Researcher: How does a nanobody grip a helical surface where methionines and aromatic rings lie beside charged and polar groups? The target is a metal-binding protein from Escherichia coli.

Target sequence: MKTGPLNESELEWLDDILTKYNTDHAILDVAELDGLLTAVLSSPQEIEPAQWLVAVWGGADYVPRWASEKEMTRFMNLAFQHMADTAERLNEFPEQFEQLFGLREVDGSELTIVEEWCFGYMRGVALSD

Starting nanobody: QVQLVESGGGLVQAGGSLRLSCAASGRTSSIILMGWFRQAQGKEREFVATIVIAFGEPYYTNSVKGRFTISRDDATNTVYLQMNSLKPEDTAIYYCAAGGPDGFPYSRDEASYRYWGQGTQVTVSS

Structure prediction before any mutation:
């Protein structure tokens, strides 16, 4: 498995895939995805991979009809890579923990990124009840 | 630690059908892929079919498309391979396999599958 943080191209690809299969029920962007996965990793209860993968899309009824096996596989690989990287940072460097939106690289969008992250986090918290 | 047990193999005439079953037990909550590989005598093991549990998406090798159907029973962690229009070339040991999220889940790649059954023989006579 490729390790380490996702690069800019990989994050953009994830944003594109979330837009491509967007519904009123799905995660909007990578900021929301990061919030979701952080909540899953922080949960006192074990959240199964199938549960949070379905939650990305808002439920089993809303999972994509993937255009190809390669497209689906890339989504899963990038999601798992990001989750593993976040888990490593939480376990090994707790004093160095940072959110995806800690850098102010996006023009005028910082508040939107924080809002999206929080929506994702709340979705993840709901999985543990 | 996941245990996989195959059943349903046997001898069948060409054109016939068989249904293989694979029951998963143990710590099955982390499984994201379940599928089938096969190995004919003297050949390398090859991918047959898989299902991605979260999405319910099946994937098949080209030589079995339209003849084989993979399905899953959510309640029992059991995967089935319905094999129709069997040919002598389908003769092989069929292995059930299961994969978790700790690698790249290339559904056709053996490296994506951490857990393997002991195999069940399928023999198709001409």
């Amino acid at each position: 498995m490729k390790t380490g943080p996702l690069n800019e191209s990989e994050l953009e690809w994830l944003d594109d895939i979330l837009t491509k299969y967007n519904t009123d029920h799905a995660i909007l962007d990578v900021a929301e995805l990061d919030g979701l996965l952080t909540a899953v990793l922080s949960s006192p209860q074990e959240i199964e991979p199938a549960q949070w993968l379905v939650a990305v899309w808002g439920g089993a009824d809303y999972v994509p009809r993937w255009a190809s096996e390669k497209e689906m596989t890339r989504f899963m690989n990038l999601a798992f890579q990001h989750m593993a990287d976040t888990a490593e940072r939480l376990n090994e460097f707790p004093e160095q923990f940072e959110q995806l939106f800690g850098l102010r690289e996006v023009d005028g969008s910082e508040l939107t990124i924080v809002e999206e992250w929080c929506f994702g986090y709340m979705r993840g918290v709901a999985l543990s009840d | 630690q996941v245990q996989l047990v195959e059943s349903g193999g046997g001898l069948v005439q060409a054109g016939g059908s068989l249904r293989l079953s694979c029951a998963a037990s143990g710590r099955t909550s982390s499984i994201i892929l379940m599928g089938w590989f096969r190995q004919a005598q003297g050949k390398e093991r090859e991918f047959v079919a898989t299902i991605v549990i979260a999405f319910g998406e099946p994937y098949y090798t080209n030589s079995v498309k339209g003849r084989f159907t993979i399905s899953r029973d959510d309640a029992t962690n059991t995967v089935y391979l319905q094999m129709n229009s069997l040919k002598p070339e389908d003769t092989a040991i069929y292995y059930c396999a299961a994969g978790g999220p700790d690698g790249f889940p290339y559904s056709r790649d053996e490296a994506s599958y951490r857990y393997w059954g002991q195999g069940t023989q399928v023999t198709v006579s001409s």

Modeller: It has to cover the greasy side chains without stranding polar ones away from water. All structures and binding effects here are computed, not measured. Numbering runs sequentially along each chain, with no antibody scheme. Swaps are always in the nanobody, and each mutant is compared with the parent sequence, the best design so far.

Researcher: Take E57I/Y59Q/F104L. In CDR2, E57 grazes target P64, R65 and W66, and Y59 rests on target E69 and M72. In CDR3, F104 meets target M1, K2 and N77.

Modeller: Predicted affinity is far lower, and no reliable pose emerges. Losing two aromatic rings may remove too much contact surface, but no single swap can be blamed.

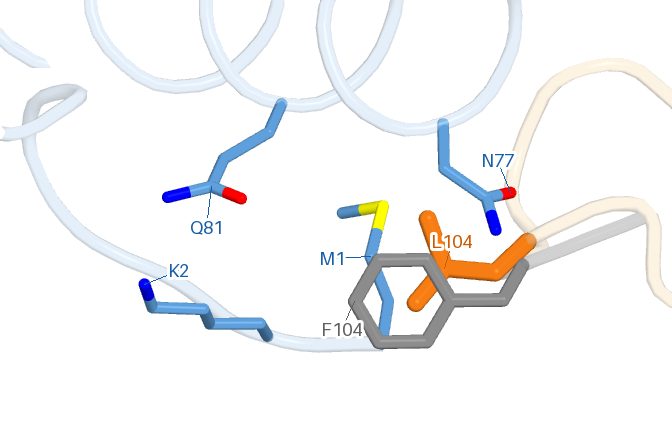
F104L overlaid on the parent's pose near target M1, K2, N77 and Q81, with the old side chain gray, the new one orange and target residues blue. Each close-up shows one of several predicted models, with close polar atoms joined by dashes; some don't hold up in repeat predictions, and the text doesn't count them.

Researcher: What about V52I? This CDR2 valine lies against target M72 and M76.

Modeller: It is predicted to boost binding and becomes the parent sequence. Isoleucine touches the same methionines, and its extra carbon probably fills the space against their flexible side chains better. Elsewhere, hydrogen bonds form from binder S29 to target E46 and from the binder's F104 backbone to target N77.

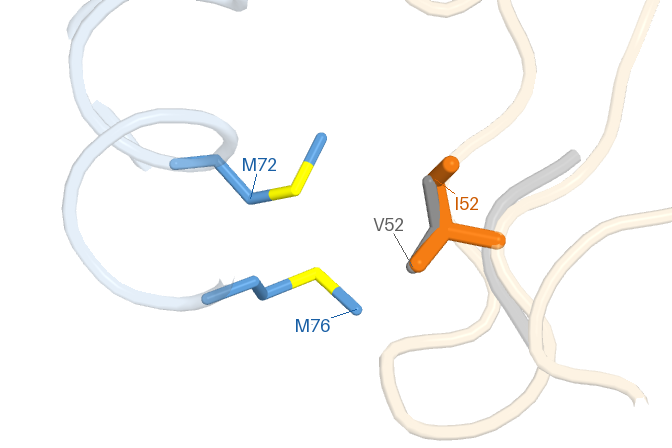
V52I beside target M72 and M76.

Researcher: And S30G/P105L/A111N? S30 in CDR1 brushes target P49. In CDR3, P105 now only skims target T73 and N77, and A111 has no steady contact.

Modeller: The predicted effect is strongly positive, so all three carry forward. G30 and N111 add no contacts, but the L105 backbone hydrogen-bonds to target N77, replacing the bond from F104. Binder P101, F104 and R108 gain packing on target P49, F80 and E69 respectively, while binder F55 loses target L53. Removing proline frees a backbone NH and may let the loop settle, though that swap is not isolated.

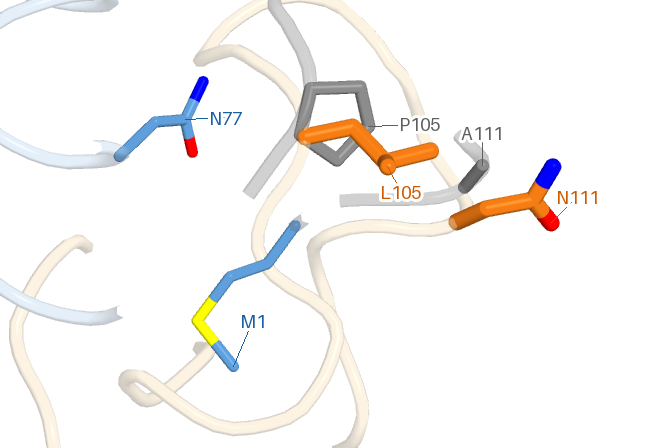
P105L and A111N, with target M1 and N77.

Researcher: What does Y106L do? This CDR3 tyrosine hardly reaches target T73.

Modeller: Predicted affinity is essentially unchanged, and the parent stays. Leucine makes the same glancing contact, so the ring seems to contribute little.

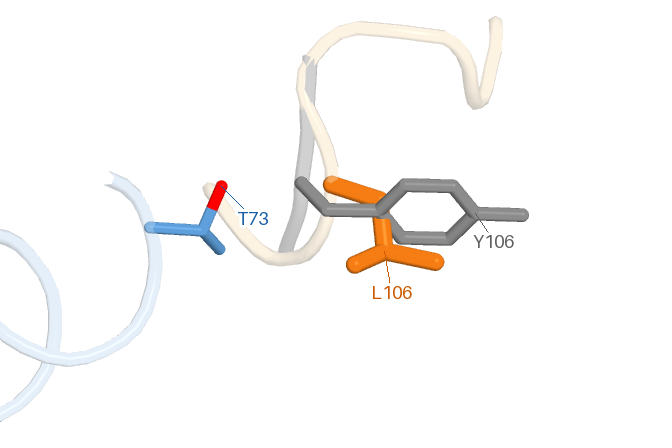
Y106L near target T73.

Researcher: How about F104T? The ring now lies across target T73, M76, N77 and F80.

Modeller: It underperforms in silico. Threonine hydrogen-bonds to the backbone of target M1 but gives up the ring's packing, and binder P101 loses target P49. Binder L105 moves onto target M76 and F80, and F55 regains target L53, apparently without making up the loss. A small polar side chain seems a poor cover for this largely hydrophobic patch.

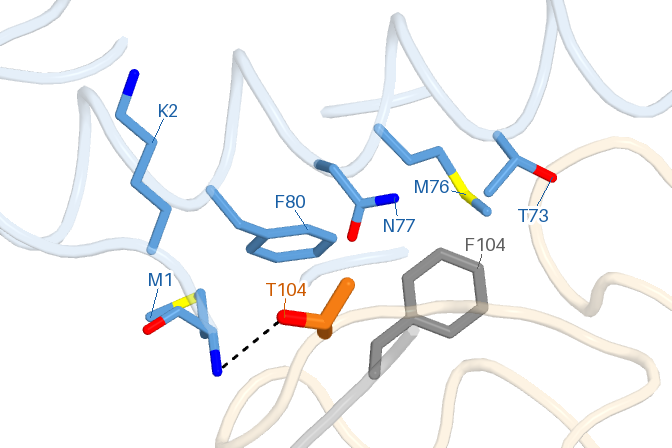
F104T with target M1, K2, T73, M76, N77 and F80.

Researcher: Consider P58T/S107V. P58 in CDR2 has no lasting target contact, and S107 in CDR3 hydrogen-bonds to target E69.

Modeller: Predicted affinity is higher, and both swaps join the parent sequence. V107 packs against target E69, plausibly along the glutamate's hydrocarbon stem. T58 still has no steady contact, but neighbouring E57 gains a hydrogen bond to the backbone of target W66, and F55 recovers target L53. Replacing proline may relax CDR2, although either swap could account for the gain.

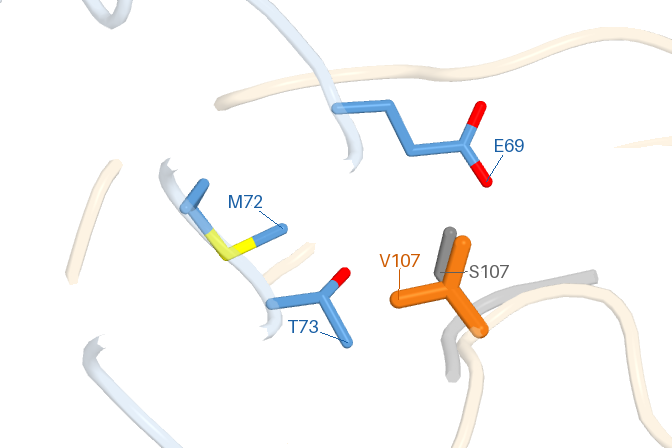
S107V beside target E69, M72 and T73.

Researcher: And G56K, at a CDR2 glycine with no stable contact?

Modeller: The predicted effect is neutral, so glycine stays. Lysine finds no steady partner either, and presumably points into water.

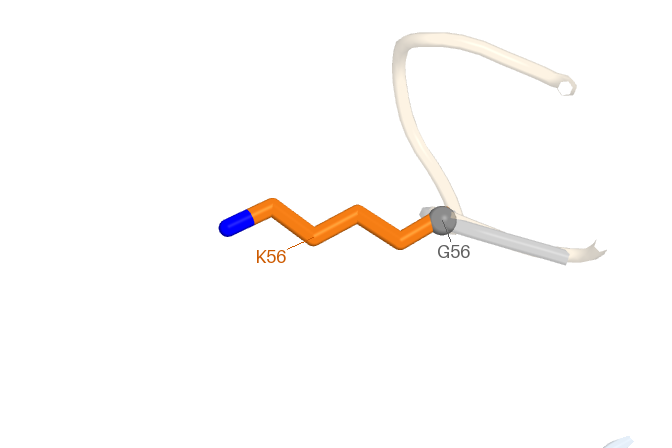
G56K, with no target residue close enough to draw.

Researcher: What happens with Y59R? The tyrosine sits on target E69 and M72.

Modeller: It is predicted to diminish binding sharply, leaving no trustworthy pose. Arginine might seem a natural partner for the glutamate, but binder R108 already forms a salt bridge there. The likely need is for a ring lying against the methionine, which would also fit the earlier mutant containing Y59Q.

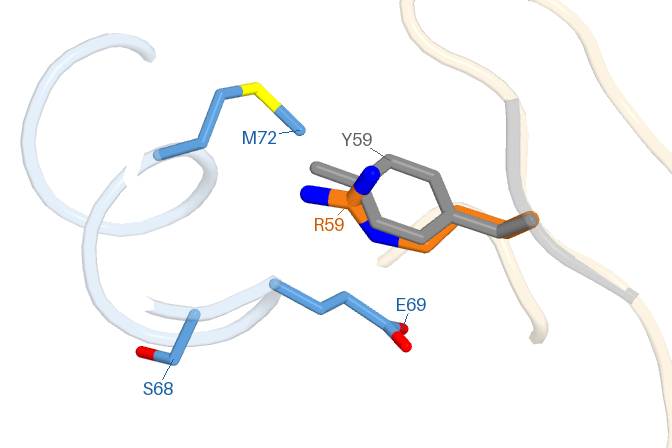
Y59R overlaid on the parent's pose near target S68, E69 and M72.

Researcher: Take L33A/E57N/F104T. L33 in CDR1 has no steady contact, E57 packs against target W66 and bonds to its backbone, and F104 covers target T73, M76, N77 and F80.

Modeller: Predicted affinity is lower. A33 stays out of contact, N57 only brushes target W66, and T104 grazes target M1, K2 and N77. Binder L105 picks up target T73 and M76, while P101 loses target P49. Two attachment points loosen together, so their costs are hard to separate.

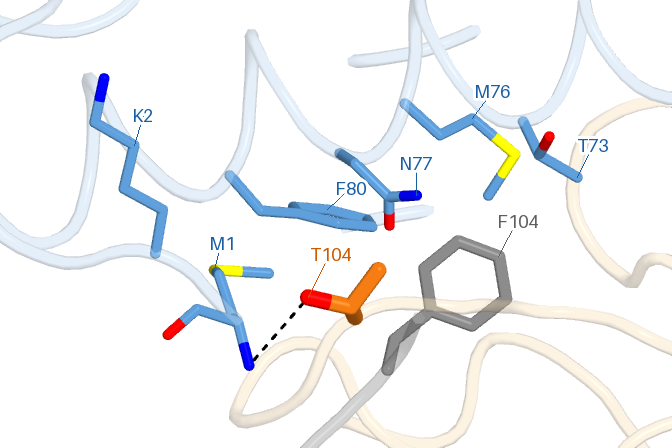
F104T among target M1, K2, T73, M76, N77 and F80.

Researcher: And L33A/F104T, changing the non-contacting leucine and the ring on target T73, M76, N77 and F80, while keeping E57?

Modeller: The predicted effect is negative. A33 has no partner, T104 makes only fleeting contacts, and binder L105 reaches target M76 as P101 leaves target P49. Even the retained E57 loses its bond to target W66, suggesting that this bond depends on how the whole nanobody sits.

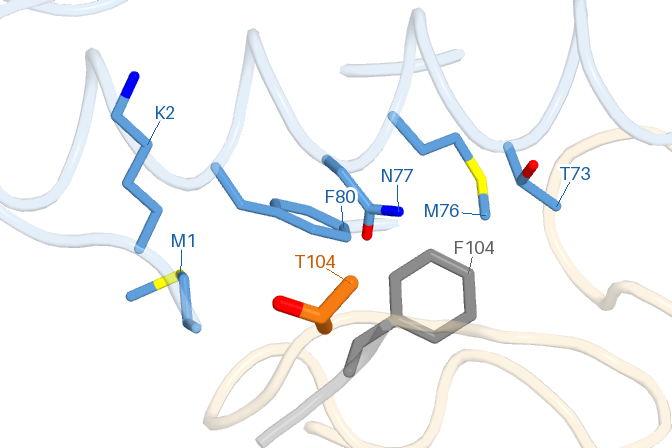
F104T shown against target M1, K2, T73, M76, N77 and F80.

Researcher: What about E57N/F104T, altering the glutamate on target W66 and that same ring, while keeping L33?

Modeller: This mutant also underperforms in silico. N57 barely reaches target W66, T104 bonds to the target M1 backbone, and L105 and P101 shift as before. F104T is common to these three mutants and was unfavorable alone on an earlier parent, so it is the simplest explanation. The separate effects of L33A and E57N remain unknown.

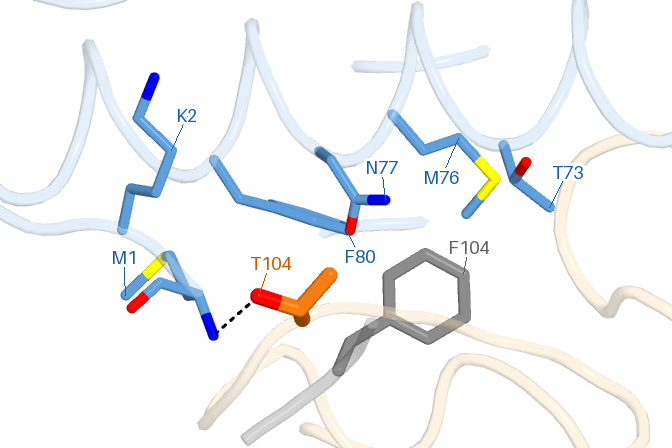
F104T near target M1, K2, T73, M76, N77 and F80.

Researcher: Consider G30S/F55S/V107I. G30 skims target P49, and V107 leans on target E69. F55 in CDR2 nestles among target L53, V63, W66, M72, F75 and M76.

Modeller: Predicted affinity is much lower, and the nanobody docks differently. S55 now meets target F80, S30 grazes target E69 and T73, and I107 packs on target E48 and P49, its backbone bonding to E48. Serine cannot fill the hydrophobic pocket that held the ring, so a lost anchor is the likeliest cause, though three residues change at once.

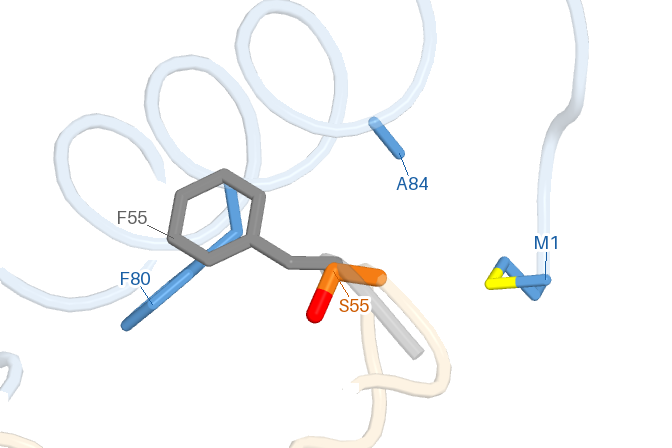
F55S with target M1, F80 and A84, the parent overlaid on the mutant's pose.

Researcher: How does A54F/F55L/L105Y fare? Binder A54 touches target A50 and L53, F55 occupies that pocket, and the L105 backbone bonds to target N77.

Modeller: The predicted effect is strongly negative. F54 touches only target A50, and L55 only target V63 and M76. Y105 keeps the backbone bond and reaches target M1. Binder I32 loses target M76, F104 loses target F80, and the E57 bond disappears. Extra bulk at 54 may push the loop away while leucine underfills the pocket, but the swaps cannot be disentangled.

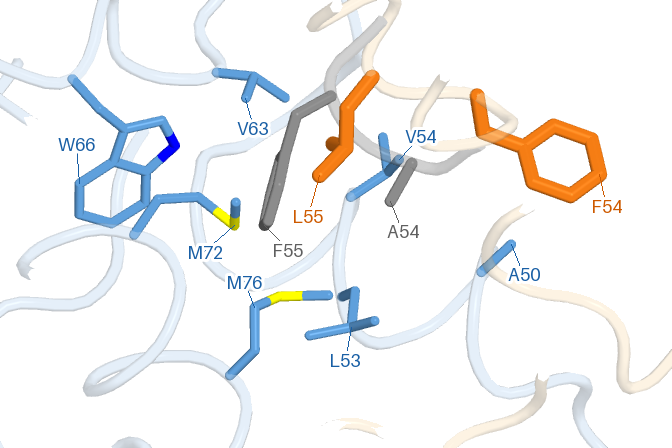
A54F and F55L with target A50, L53, V54, V63, W66, M72 and M76.

Researcher: And L105F alone, where leucine contributes that backbone bond to target N77?

Modeller: It is predicted to diminish binding. Phenylalanine keeps the bond and adds packing on target M76 and N77, so the contacts do not explain the decline.

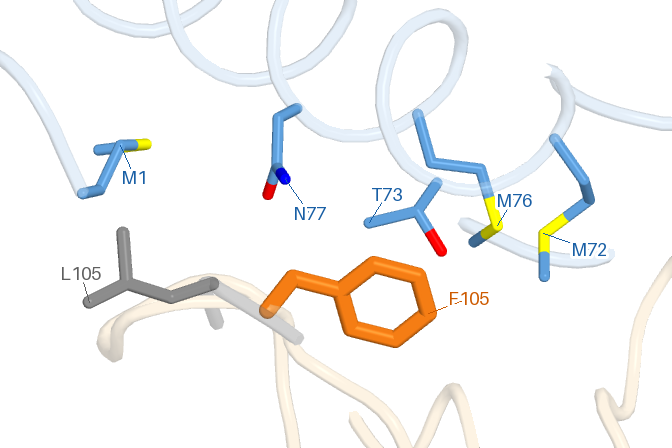
L105F near target M1, M72, T73, M76 and N77.

Researcher: Take I32Y/Y59Q/F104Q. I32 in CDR1 contacts target P49, M76 and F80. Y59 rests on target E69 and M72, and F104 spans target T73, M76, N77 and F80.

Modeller: It underperforms by a wide margin in silico, with no dependable pose. Two rings become polar amides, and tyrosine may crowd the space isoleucine occupied. Any of these could contribute.

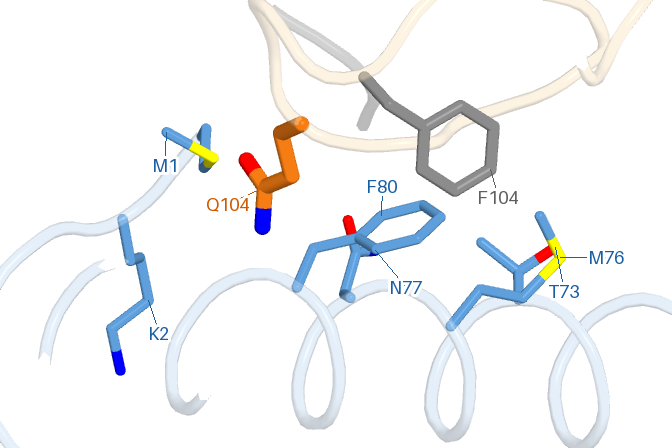
F104Q overlaid on the parent's pose near target M1, K2, T73, M76, N77 and F80.

Researcher: What about S29Y/F104M/R108M? S29 in CDR1 bonds to target E46 and touches E48, F104 covers the same patch, and R108 in CDR3 packs and pairs with target E69.

Modeller: Predicted affinity is far lower. Y29 spreads over target E46 through P49 and bonds to the I47 backbone. M104 keeps target T73 and M76 and bonds through its backbone to N77, but misses F80. M108 loses steady contact. Binder E57 and L105 lose their hydrogen bonds and P101 loses its packing on target P49, while E57 gains target M72 and the V107 backbone bonds to target E69. The new contacts probably cannot replace the salt bridge and the ring.

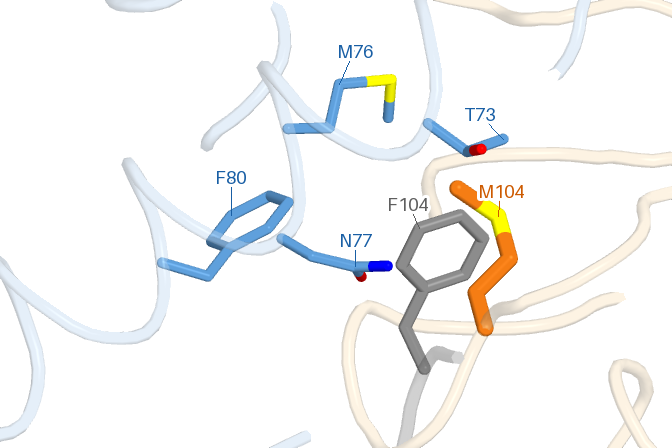
F104M beside target T73, M76, N77 and F80.

Researcher: Which design comes out best overall?

Modeller: The one carrying S30G/V52I/P58T/P105L/S107V/A111N. Its modelled interface is confident, and its predicted affinity is far higher than the starting nanobody's.

Final sequence: QVQLVESGGGLVQAGGSLRLSCAASGRTSGIILMGWFRQAQGKEREFVATIIIAFGETYYTNSVKGRFTISRDDATNTVYLQMNSLKPEDTAIYYCAAGGPDGFLYVRDENSYRYWGQGTQVTVSS

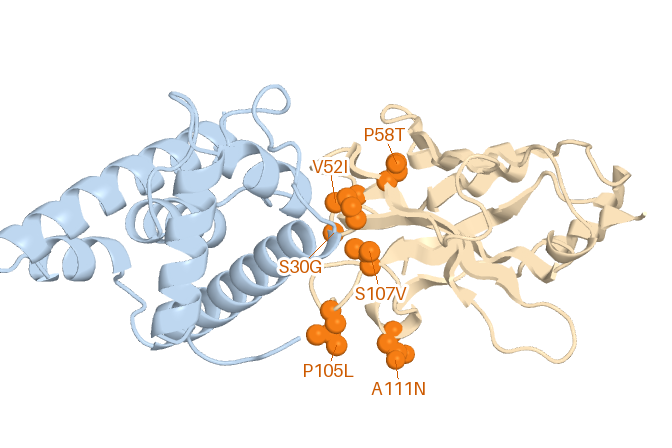
The final complex, with the target pale blue, the binder pale orange and side chains that differ from the start as orange spheres.

Researcher: So what does this target want from a binder?

Modeller: The predictions favor hydrophobic cover around target M72, M76 and F80. That means aromatic rings at binder positions 55, 59 and 104, with isoleucine at 52, supported by I32, P101 and a small A54. Around this core, the favored design pairs R108 and V107 with target E69, and hydrogen-bonds S29 to target E46, E57 to the target W66 backbone, and the L105 backbone to target N77. Positions 56 and 106 tolerate the swaps tried. The predictions argue against trading the three rings for small, polar or charged side chains, and against a ring at 105, even when it adds contacts.